# Minibinder variants against the transcriptional repressor NrdR

The target is the transcriptional repressor NrdR from Synechococcus sp.

Target sequence: MQCPSCQNTDSRVLESRAADGGRSVRRRRECLNCEFRFTTYERVETVPITVIKRNGNREIFSRSKLLHGLNRACEKTGLDTSRLESLVEELELRLQQRTGKEVSSTEIGEFVLRDLKQISEVAYIRFASVYRQFRGIDDFVSTLETLNADQEQNHLATVR

Starting binder sequence: DNYLDADDAAAMGKMFEFVERQLRKGGKESYELAAAATEIFMVILFARMKRREREREERRRLNQ

Predicted starting complex, target first:
């Protein structure tokens, strides 16, 4: 690592600390030539995720934008904000593991709904009512029928 | 009723089935889920009914 003061490449690490929720490592370094002290950050290289909107427009995936939408949809559900933050973090990790870094907004909505159904069925139907853009009553009723089927499977499994 | 076509009536029956199941299951979460489902369903239903009423009024004016 080149020293900012004298450009010598020899330095020693004085301290390393996790930073940014564990996504990077902050290191304090000292130049072996001039003793100048400086800070570096190491993080996994990631490519921005592109979201393809329903109208075909493209935008960069934003954790904060998705989290705001989730908070609004789940406002009356009693869900802890930290649970929603964890859900969004897991979603972003899954998107970074894909071979393509493009995803439709519909796919994002369905990823969120899948995880949200396991956390809170109330939050699930409230978010689905916004994200699936129900065009009619039949779409919403189909969502309720899916919940009925899943509850029956979970009930049988829990009893055992 | 002129507002409630056959498809809306069938969907209402399925929504009542879901609510009845949640009430039989019992517990705070099941009651809250039944309430949320009913609220969302009624919002969607009223929006459809109001849209159809506006369409009837528009047709009436154009036919005069």
């Amino acid at each position: 690592m080149q020293c900012p003061s004298c450009q010598n490449t020899d330095s020693r690490v004085l301290e390393s600390r996790a930073a940014d929720g564990g996504r990077s490592v902050r290191r304090r370094r000292e130049c072996l030539n001039c003793e100048f002290r400086f800070t570096t950050y190491e993080r996994v290289e990631t490519v921005p995720i592109t979201v393809i909107k329903r109208n075909g427009n493209r935008e960069i995936f934003s954790r904060s934008k998705l989290l705001h939408g989730l908070n609004r949809a789940c406002e009356k559900t009693g869900l802890d904000t930290s649970r929603l933050e964890s859900l969004v973090e897991e979603l972003e990790l899954r998107l970074q593991q894909r071979t393509g870094k493009e995803v439709s907004s519909t796919e994002i909505g369905e990823f969120v709904l899948r995880d949200l159904k396991q956390i809170s069925e109330v939050a699930y139907i409230r978010f689905a009512s916004v994200y699936r853009q129900f065009r009619g009553i039949d779409d919403f009723v189909s969502t309720l029928e899916t919940l009925n089927a899943d509850q029956e499977q979970n009930h049988l499994a829990t009893v055992r | 009723d002129n507002y409630l076509d056959a498809d809306d009536a069938a969907a209402m029956g399925k929504m009542f089935e879901f609510v009845e199941r949640q009430l039989r299951k019992g517990g705070k979460e099941s009651y809250e889920l039944a309430a949320a489902a009913t609220e969302i369903f009624m919002v969607i239903l009223f929006a459809r009914m109001k849209r159809r009423e506006r369409e009837r009024e528009e047709r009436r004016r154009l036919n005069q």

Every structure and binding effect described here is a computational prediction, not a measurement.

## Trial 1: Lys14 to Arg, Glu39 to Ile

Mutating the binder's Lys14 to Arg in helix 1 and Glu39 to Ile in helix 2 is predicted to be neutral. Neither this variant nor the starting design can be placed reliably on the target, so there are no contacts to compare. The starting design remains the baseline.

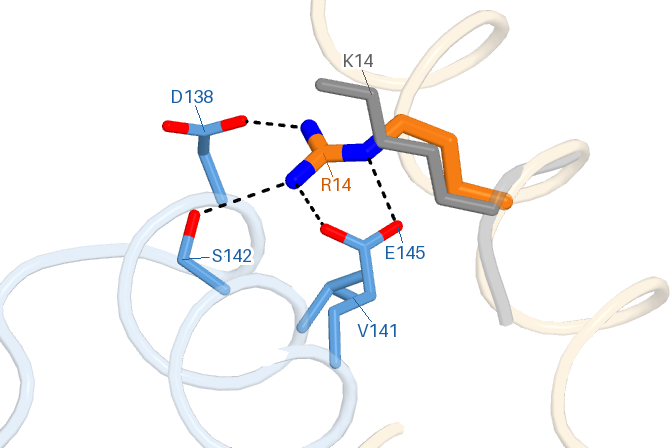
Lys14 to Arg, with the old side chain in gray, the new one in orange, and target Asp138, Val141, Ser142 and Glu145 in blue. Only one of the repeated predictions is pictured each time, with dashes for its possible hydrogen bonds; the discussion ignores those that don't recur across predictions.

## Trial 2: Asp7 to Glu, Lys14 to Arg

With Asp7 to Glu and Lys14 to Arg, both in helix 1, the design is predicted to bind far more tightly and becomes the baseline. A defined complex appears. Binder Arg14 forms salt bridges with target Asp138 and Glu145, hydrogen-bonds to Ser142 and lies against Val141, while binder Glu7 only grazes target Ile137 and Asp138.

Arginine's broad, positive guanidinium group can serve several partners, which plausibly suits this acidic patch. Yet Arg14 does not rescue trial 1, so Glu7 may help here, or Ile39 may hinder there.

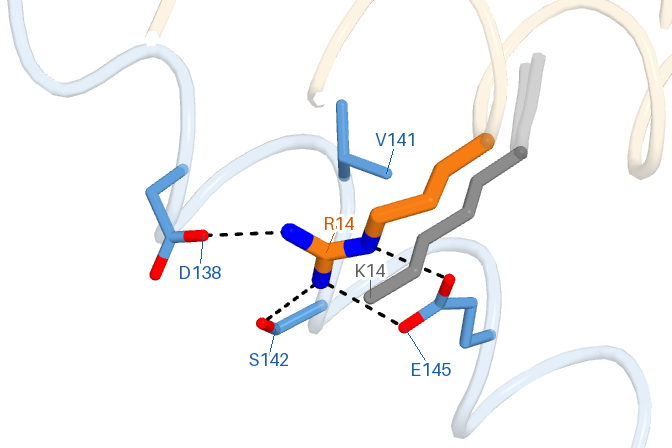
Lys14 to Arg beside target Asp138, Val141, Ser142 and Glu145.

## Trial 3: Asp8 to Lys

Asp8 to Lys in helix 1 is expected to reduce affinity and is dropped. Lysine sits more closely against target Ile137 than aspartate does, but binder Leu45 and Arg48 lose that residue, and binder Glu7 nears the like-charged target Asp138. These costs may outweigh a new hydrogen bond from binder Arg21 to target Asn148.

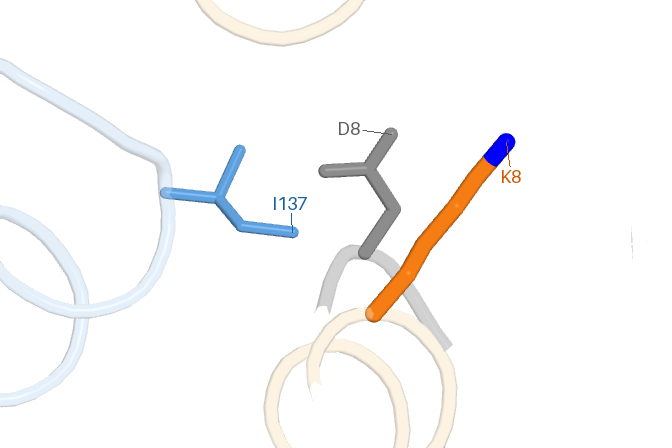
Asp8 to Lys beside target Ile137.

## Trial 4: Met15 to Trp

Met15 to Trp in helix 1 is predicted to be deleterious, so the baseline stands. Methionine rests against target Leu144, whereas the larger tryptophan only skims Leu144 and Val141. Nearby contacts with target Leu147 and Asn148 change hands, suggesting that the rigid indole fits awkwardly.

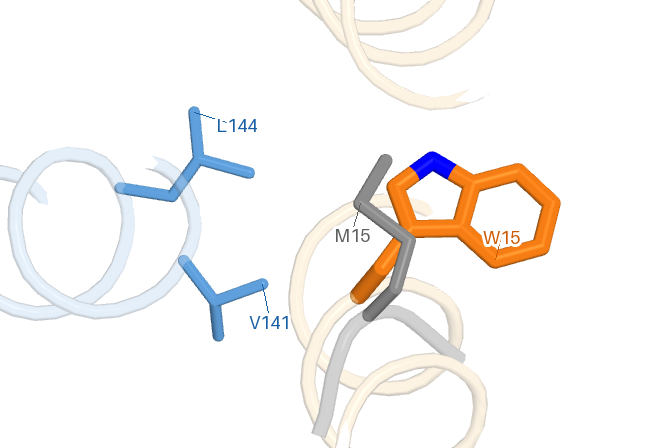
Met15 to Trp with target Val141 and Leu144.

## Trial 5: Ile40 to Phe, Phe41 to Val

The variant with Ile40 to Phe and Phe41 to Val is predicted to bind far more weakly and is discarded. In the baseline's helix 2, Ile40 nestles among target Ile125, Arg126, Ser129 and Phe140, and Phe41 covers target Ile137, Phe140 and Val141. The variant has no dependable placement. Both replacements are hydrophobic, so shape probably matters, though either could be responsible.

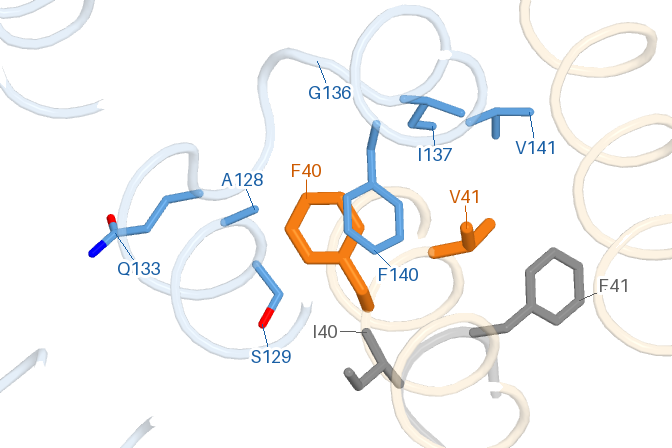
Ile40 to Phe and Phe41 to Val, with target residues including Ser129, Ile137, Phe140 and Val141.

## Trial 6: Arg21 to Lys, Ile44 to Val, Arg48 to Leu

Combining Arg21 to Lys, Ile44 to Val and Arg48 to Leu is predicted to be tolerated, without displacing the baseline. In helix 1, Lys21 turns a faint contact with target Glu152 into a salt bridge. In helix 2, Val44 keeps target Ile137 but trades Phe140 for Phe134, and position 48 moves from target Ile137 to Gly136. Binder Gln22 loses its hydrogen bond to target Asn148, and the gains and losses seem to cancel.

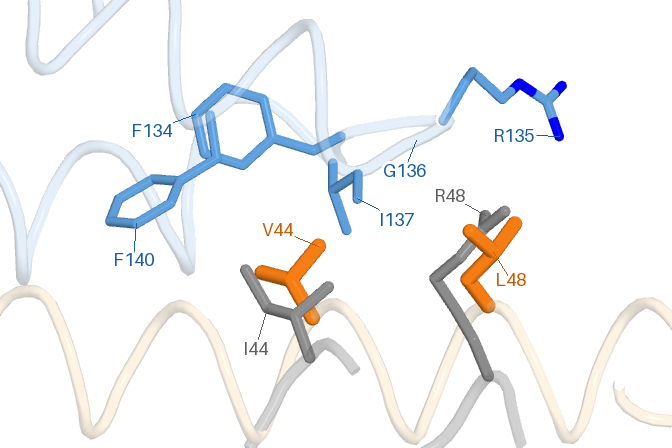
Ile44 to Val and Arg48 to Leu near target Phe134, Gly136, Ile137 and Phe140.

## Trial 7: Glu20 to Ala, Ile44 to Val, Arg48 to Leu

Glu20 to Ala, Ile44 to Val and Arg48 to Leu together are expected to leave affinity about the same and are not retained. Position 20 in helix 1 makes no lasting target contact either way. The shorter Val44 holds target Ile137 but loses Phe140, and Leu48 gives up target Ile137 to brush Arg135. New packing by binder Ala11 and Phe18 may compensate.

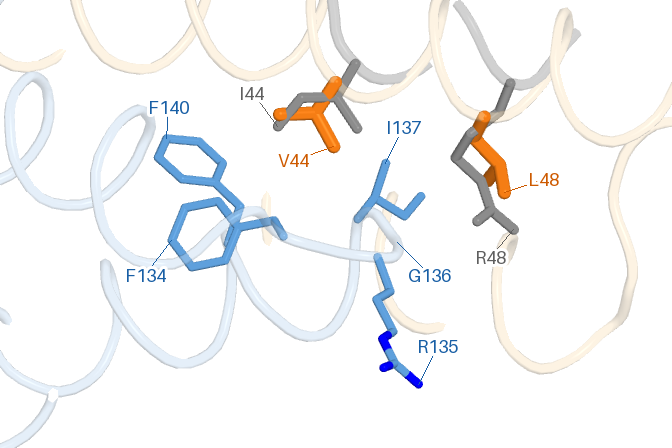
Ile44 to Val and Arg48 to Leu with target Arg135, Ile137 and Phe140.

## Trial 8: Arg14 to Ser, Lys25 to Trp

Pairing Arg14 to Ser with Lys25 to Trp in helix 1 is predicted to be severely damaging, and neither is kept. The binder's placement becomes uncertain. Serine is short and uncharged, so it cannot replace the salt bridges to target Asp138 and Glu145. That is a likely cause, but replacing Lys25, which hydrogen-bonds to target Gln151, may contribute.

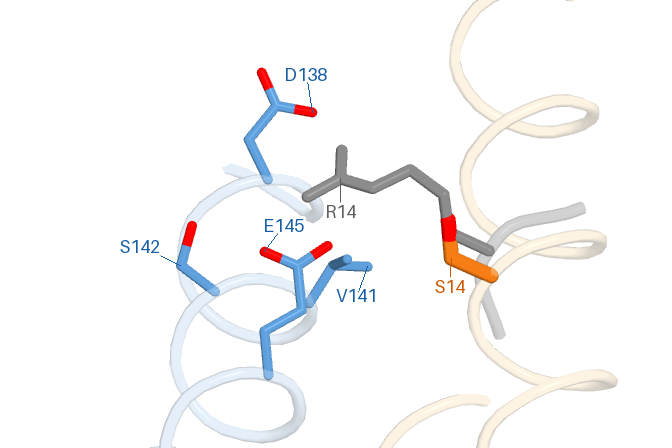
Arg14 to Ser beside target Asp138, Val141, Ser142 and Glu145.

## Trial 9: Ala9 to Tyr, Arg21 to Lys, Lys50 to Ala

The design carrying Ala9 to Tyr, Arg21 to Lys and Lys50 to Ala is slightly superior by the score and becomes the baseline. Positions 9 in helix 1 and 50 in helix 2 have no persistent target partner. Lys21 grazes only target Asn148, where arginine also grazes Glu152, and binder Glu7 settles against target Ile137. These shifts do not clearly explain the gain.

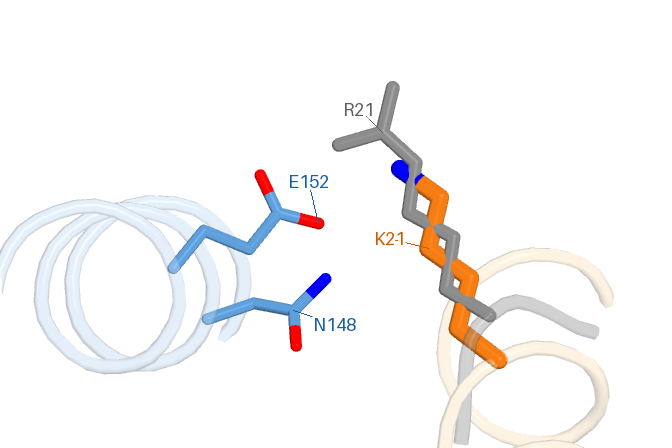
Arg21 to Lys with target Asn148 and Glu152.

## Trial 10: Glu20 to Ala, Ile44 to Val, Arg48 to Leu

On this baseline, Glu20 to Ala, Ile44 to Val and Arg48 to Leu are together predicted to be beneficial and are carried forward. Position 20 stays off the interface, Val44 retains target Ile137 while losing Phe134 and Phe140, and Leu48 touches target Ile137 more lightly than arginine does. Binder Arg51 gains a hydrogen bond to the backbone of target Arg135.

Smaller side chains may let helix 2 sit better against this target loop. The same set is neutral in trial 7, so its value appears to depend on the surrounding sequence.

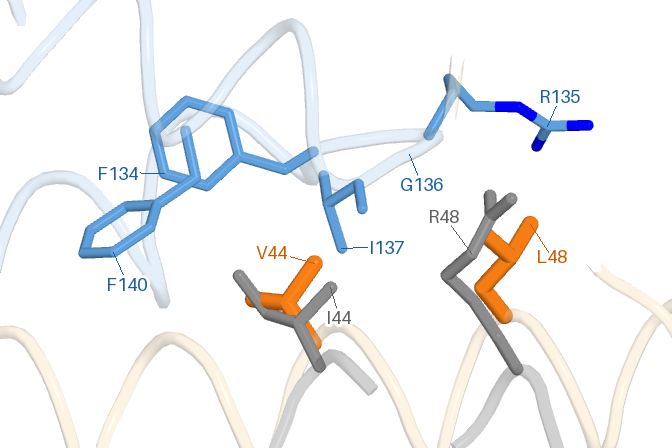
Ile44 to Val and Arg48 to Leu beside target Phe134, Arg135, Ile137 and Phe140.

## Trial 11: Gln22 to His, Ala36 to Ile

Gln22 to His with Ala36 to Ile is expected to reduce affinity sharply, leaving the baseline in place. Beforehand, Gln22 in helix 1 just reaches target Asn148 and Gln151, and Ala36 in helix 2 fits against target Val122. Afterward, no reliable complex emerges. Branched isoleucine may crowd a space suited to a methyl group, although the histidine could also be at fault.

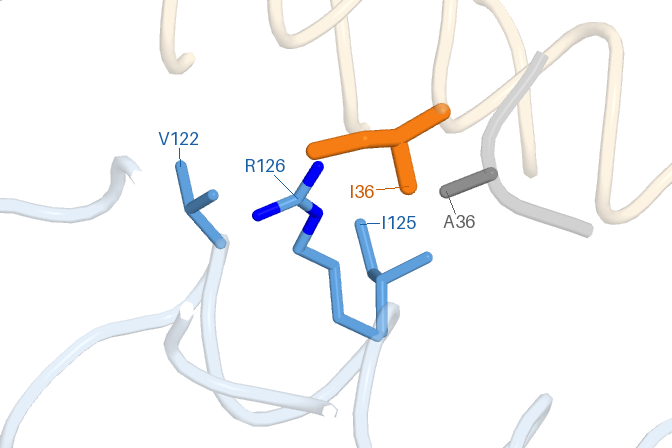
Ala36 to Ile with target Val122, Ile125 and Arg126.

## Trial 12: Glu17 to Arg

Glu17 to Arg in helix 1 is predicted to be slightly advantageous and joins the baseline. Neither side chain contacts the target consistently. Reversing the charge might improve long-range attraction to the acidic target helix, but the contacts offer no explanation.

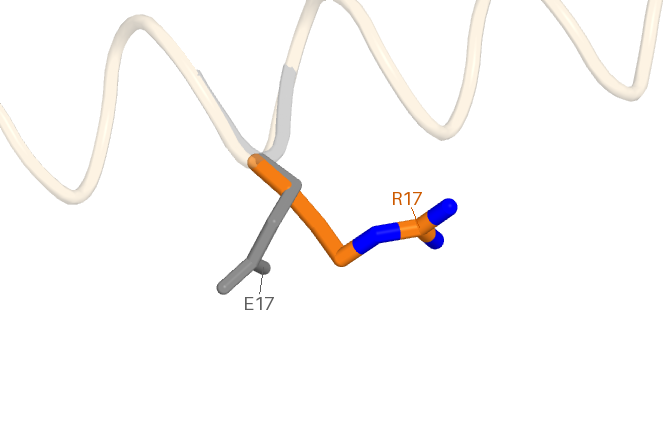
Glu17 to Arg, with no target residue close enough to be drawn.

## Trial 13: Met12 to Phe, Phe46 to Glu

The pair Met12 to Phe and Phe46 to Glu is predicted to be neutral and is not adopted. Phe12 in helix 1 leans on target Ile137, which methionine only skims, while position 46 in helix 2 stays out of steady contact. Neither this closer packing nor a new hydrogen bond from binder Gln22 to target Gln151 yields a net gain.

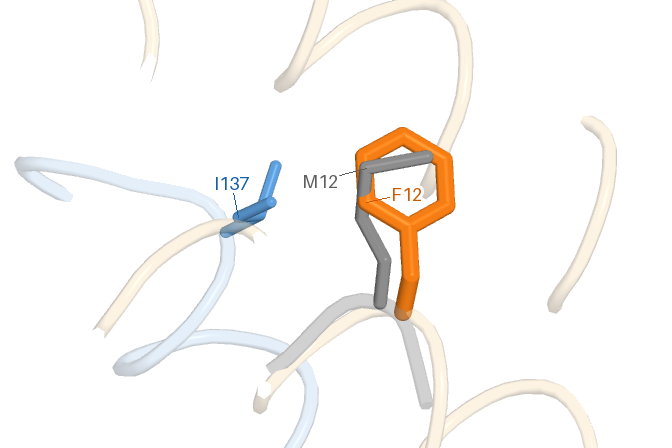
Met12 to Phe beside target Ile137.

## Trial 14: Met15 to Phe, Phe46 to Val

With Met15 to Phe and Phe46 to Val, the binder is predicted to bind slightly more tightly, and both enter the baseline. Phe15 keeps methionine's contact with target Leu144 and adds Phe140, while position 46 still has no regular partner. Binder Met12 and Leu48 close in on target Ile137 as binder Leu45 leaves it. A phenyl ring may fit where trial 4's bulkier indole does not, but its effect is not isolated.

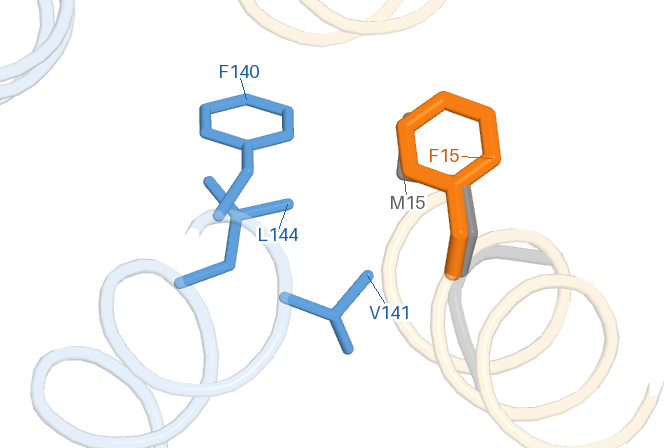
Met15 to Phe with target Phe140, Val141 and Leu144.

## Trial 15: Ala36 to Asp, Val46 to Pro

Ala36 to Asp and Val46 to Pro give a design that is far inferior by the score, and it is set aside. It has no well-defined position on the target. Aspartate would put a charge where alanine meets the hydrophobic target Val122, and proline could disrupt helix 2 even from outside the interface. Either might suffice.

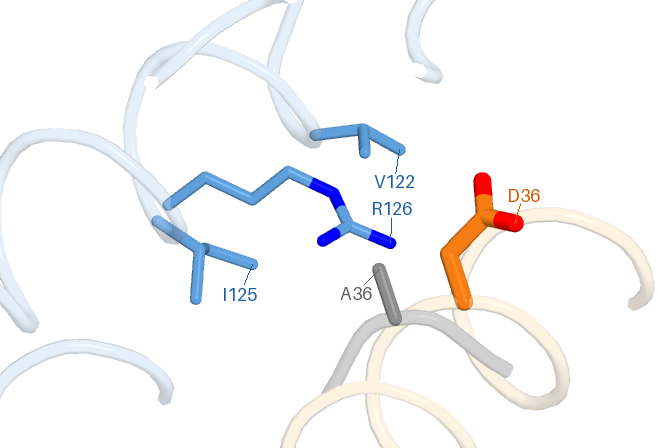
Ala36 to Asp beside target Val122, Ile125 and Arg126.

## Trial 16: Arg14 to His, Ile40 to Leu

After Arg14 to His and Ile40 to Leu, the design is predicted to bind more weakly, so the baseline holds. His14 still meets target Val141 but loses the salt bridges to Asp138 and Glu145 and the hydrogen bond to Ser142. Leu40 keeps all of isoleucine's partners, making position 14 the likelier cause.

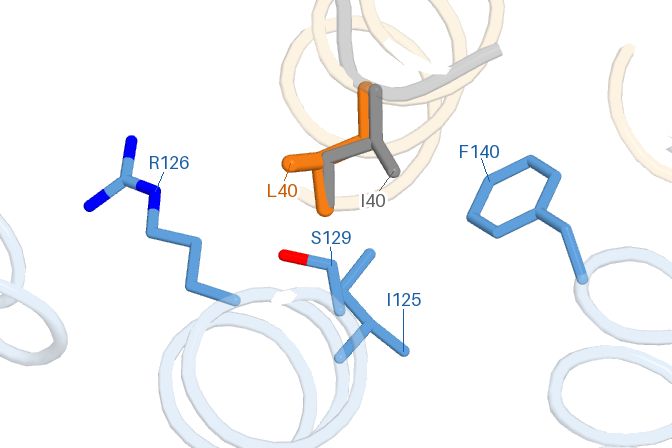
Ile40 to Leu among target Ile125, Arg126, Ser129 and Phe140.

## Trial 17: Asp8 to Gly, Arg14 to Lys

Asp8 to Gly plus Arg14 to Lys is predicted to be deleterious and is dropped. Lys14 retains target Val141 and the Glu145 salt bridge but misses Asp138 and Ser142, suggesting that charge alone does not replace arginine. Position 8 grazes target Ile137 as before, though glycine may loosen helix 1, where Met12 and Phe15 both lose packing.

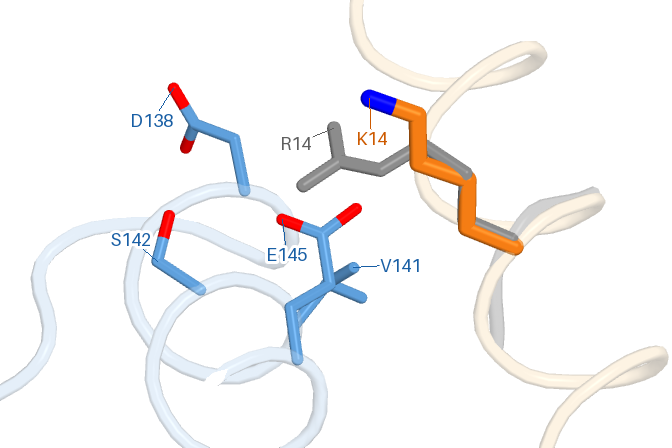
Arg14 to Lys with target Asp138, Val141, Ser142 and Glu145.

## Trial 18: Lys21 to Arg, Lys28 to Pro

Lys21 to Arg and Lys28 to Pro are predicted to be tolerated, with no change of baseline. Position 21 exchanges its salt bridge to target Glu152 for hydrogen bonds and packing with Asn148 and Gln151, apparently an even trade. Position 28 lies outside the interface, near the beginning of helix 2, where proline is generally easier to accommodate.

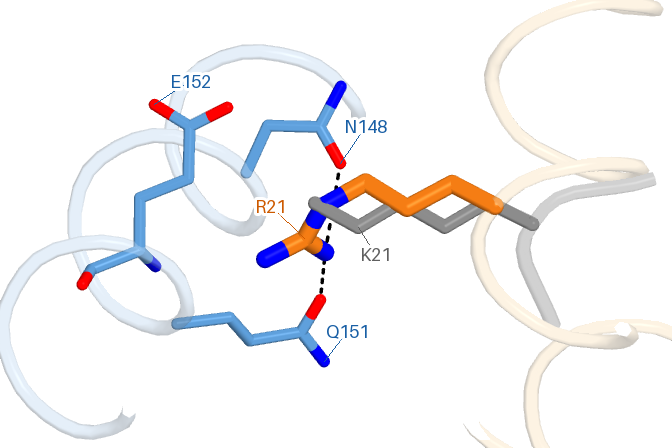
Lys21 to Arg beside target Asn148, Gln151 and Glu152.

## Trial 19: Lys21 to Arg, Leu48 to Val

Lys21 to Arg with Leu48 to Val is expected to have little effect on affinity and is not carried forward. Arg21 preserves the salt bridge to target Glu152 and adds contact with Asn148, while position 48 shifts from target Ile137 to Gly136. Binder Val44 takes over target Phe140 from binder Phe15, so packing seems merely redistributed.

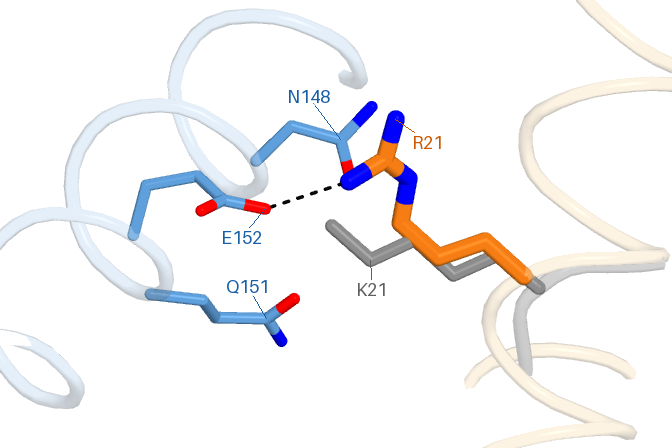
Lys21 to Arg with target Asn148, Gln151 and Glu152.

## The final design

The best design is the baseline set in trial 14: DNYLDAEDYAAMGRFFRFVAKQLRKGGKESYELAAAATEIFMVVLVALMARREREREERRRLNQ

It carries Asp7 to Glu, Ala9 to Tyr, Lys14 to Arg, Met15 to Phe, Glu17 to Arg, Glu20 to Ala, Arg21 to Lys, Ile44 to Val, Phe46 to Val, Arg48 to Leu and Lys50 to Ala. It is predicted to bind far more tightly than the start, with moderate confidence in the modelled interface.

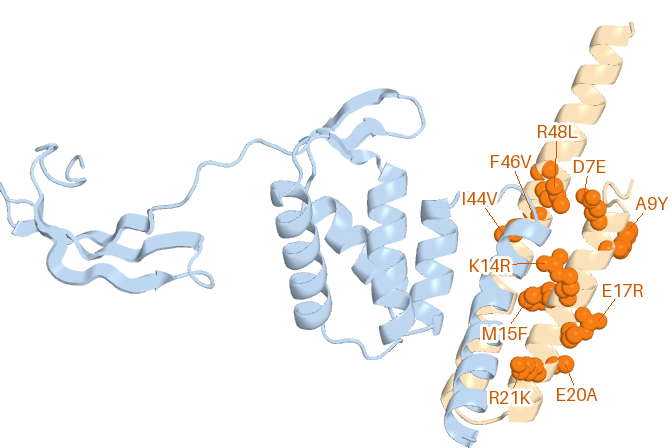
The final complex, with the target in pale blue, the binder in pale orange and side chains that differ from the start as orange spheres.

## What NrdR wants from a binder

On helix 1, the predictions favor arginine at position 14, spanning target Asp138, Ser142 and Glu145. Beside it, binder Phe15 and Phe18 supply aromatic packing around target Leu144, and binder Ala11 and Met12 meet target Ile137. Position 21 accepts lysine or arginine near target Glu152.

On helix 2, they favor hydrophobic side chains of matched size. Binder Leu33 and Ile40 flank target Ile125, binder Phe41 covers target Ile137 and Phe140, and small alanines at 36 and 37 face target Val122 and Leu144. Binder Val44 and Leu48 suit the region around target Ile137 in the final sequence context, with binder Arg51 reaching the backbone of target Arg135.

The predictions disfavor lysine at binder position 8 and tryptophan at 15. Paired mutations, where blame is less certain, also argue against replacing Arg14, adding bulk or charge at 36, reshaping 40 and 41 together, and introducing glycine at 8 or proline at 46.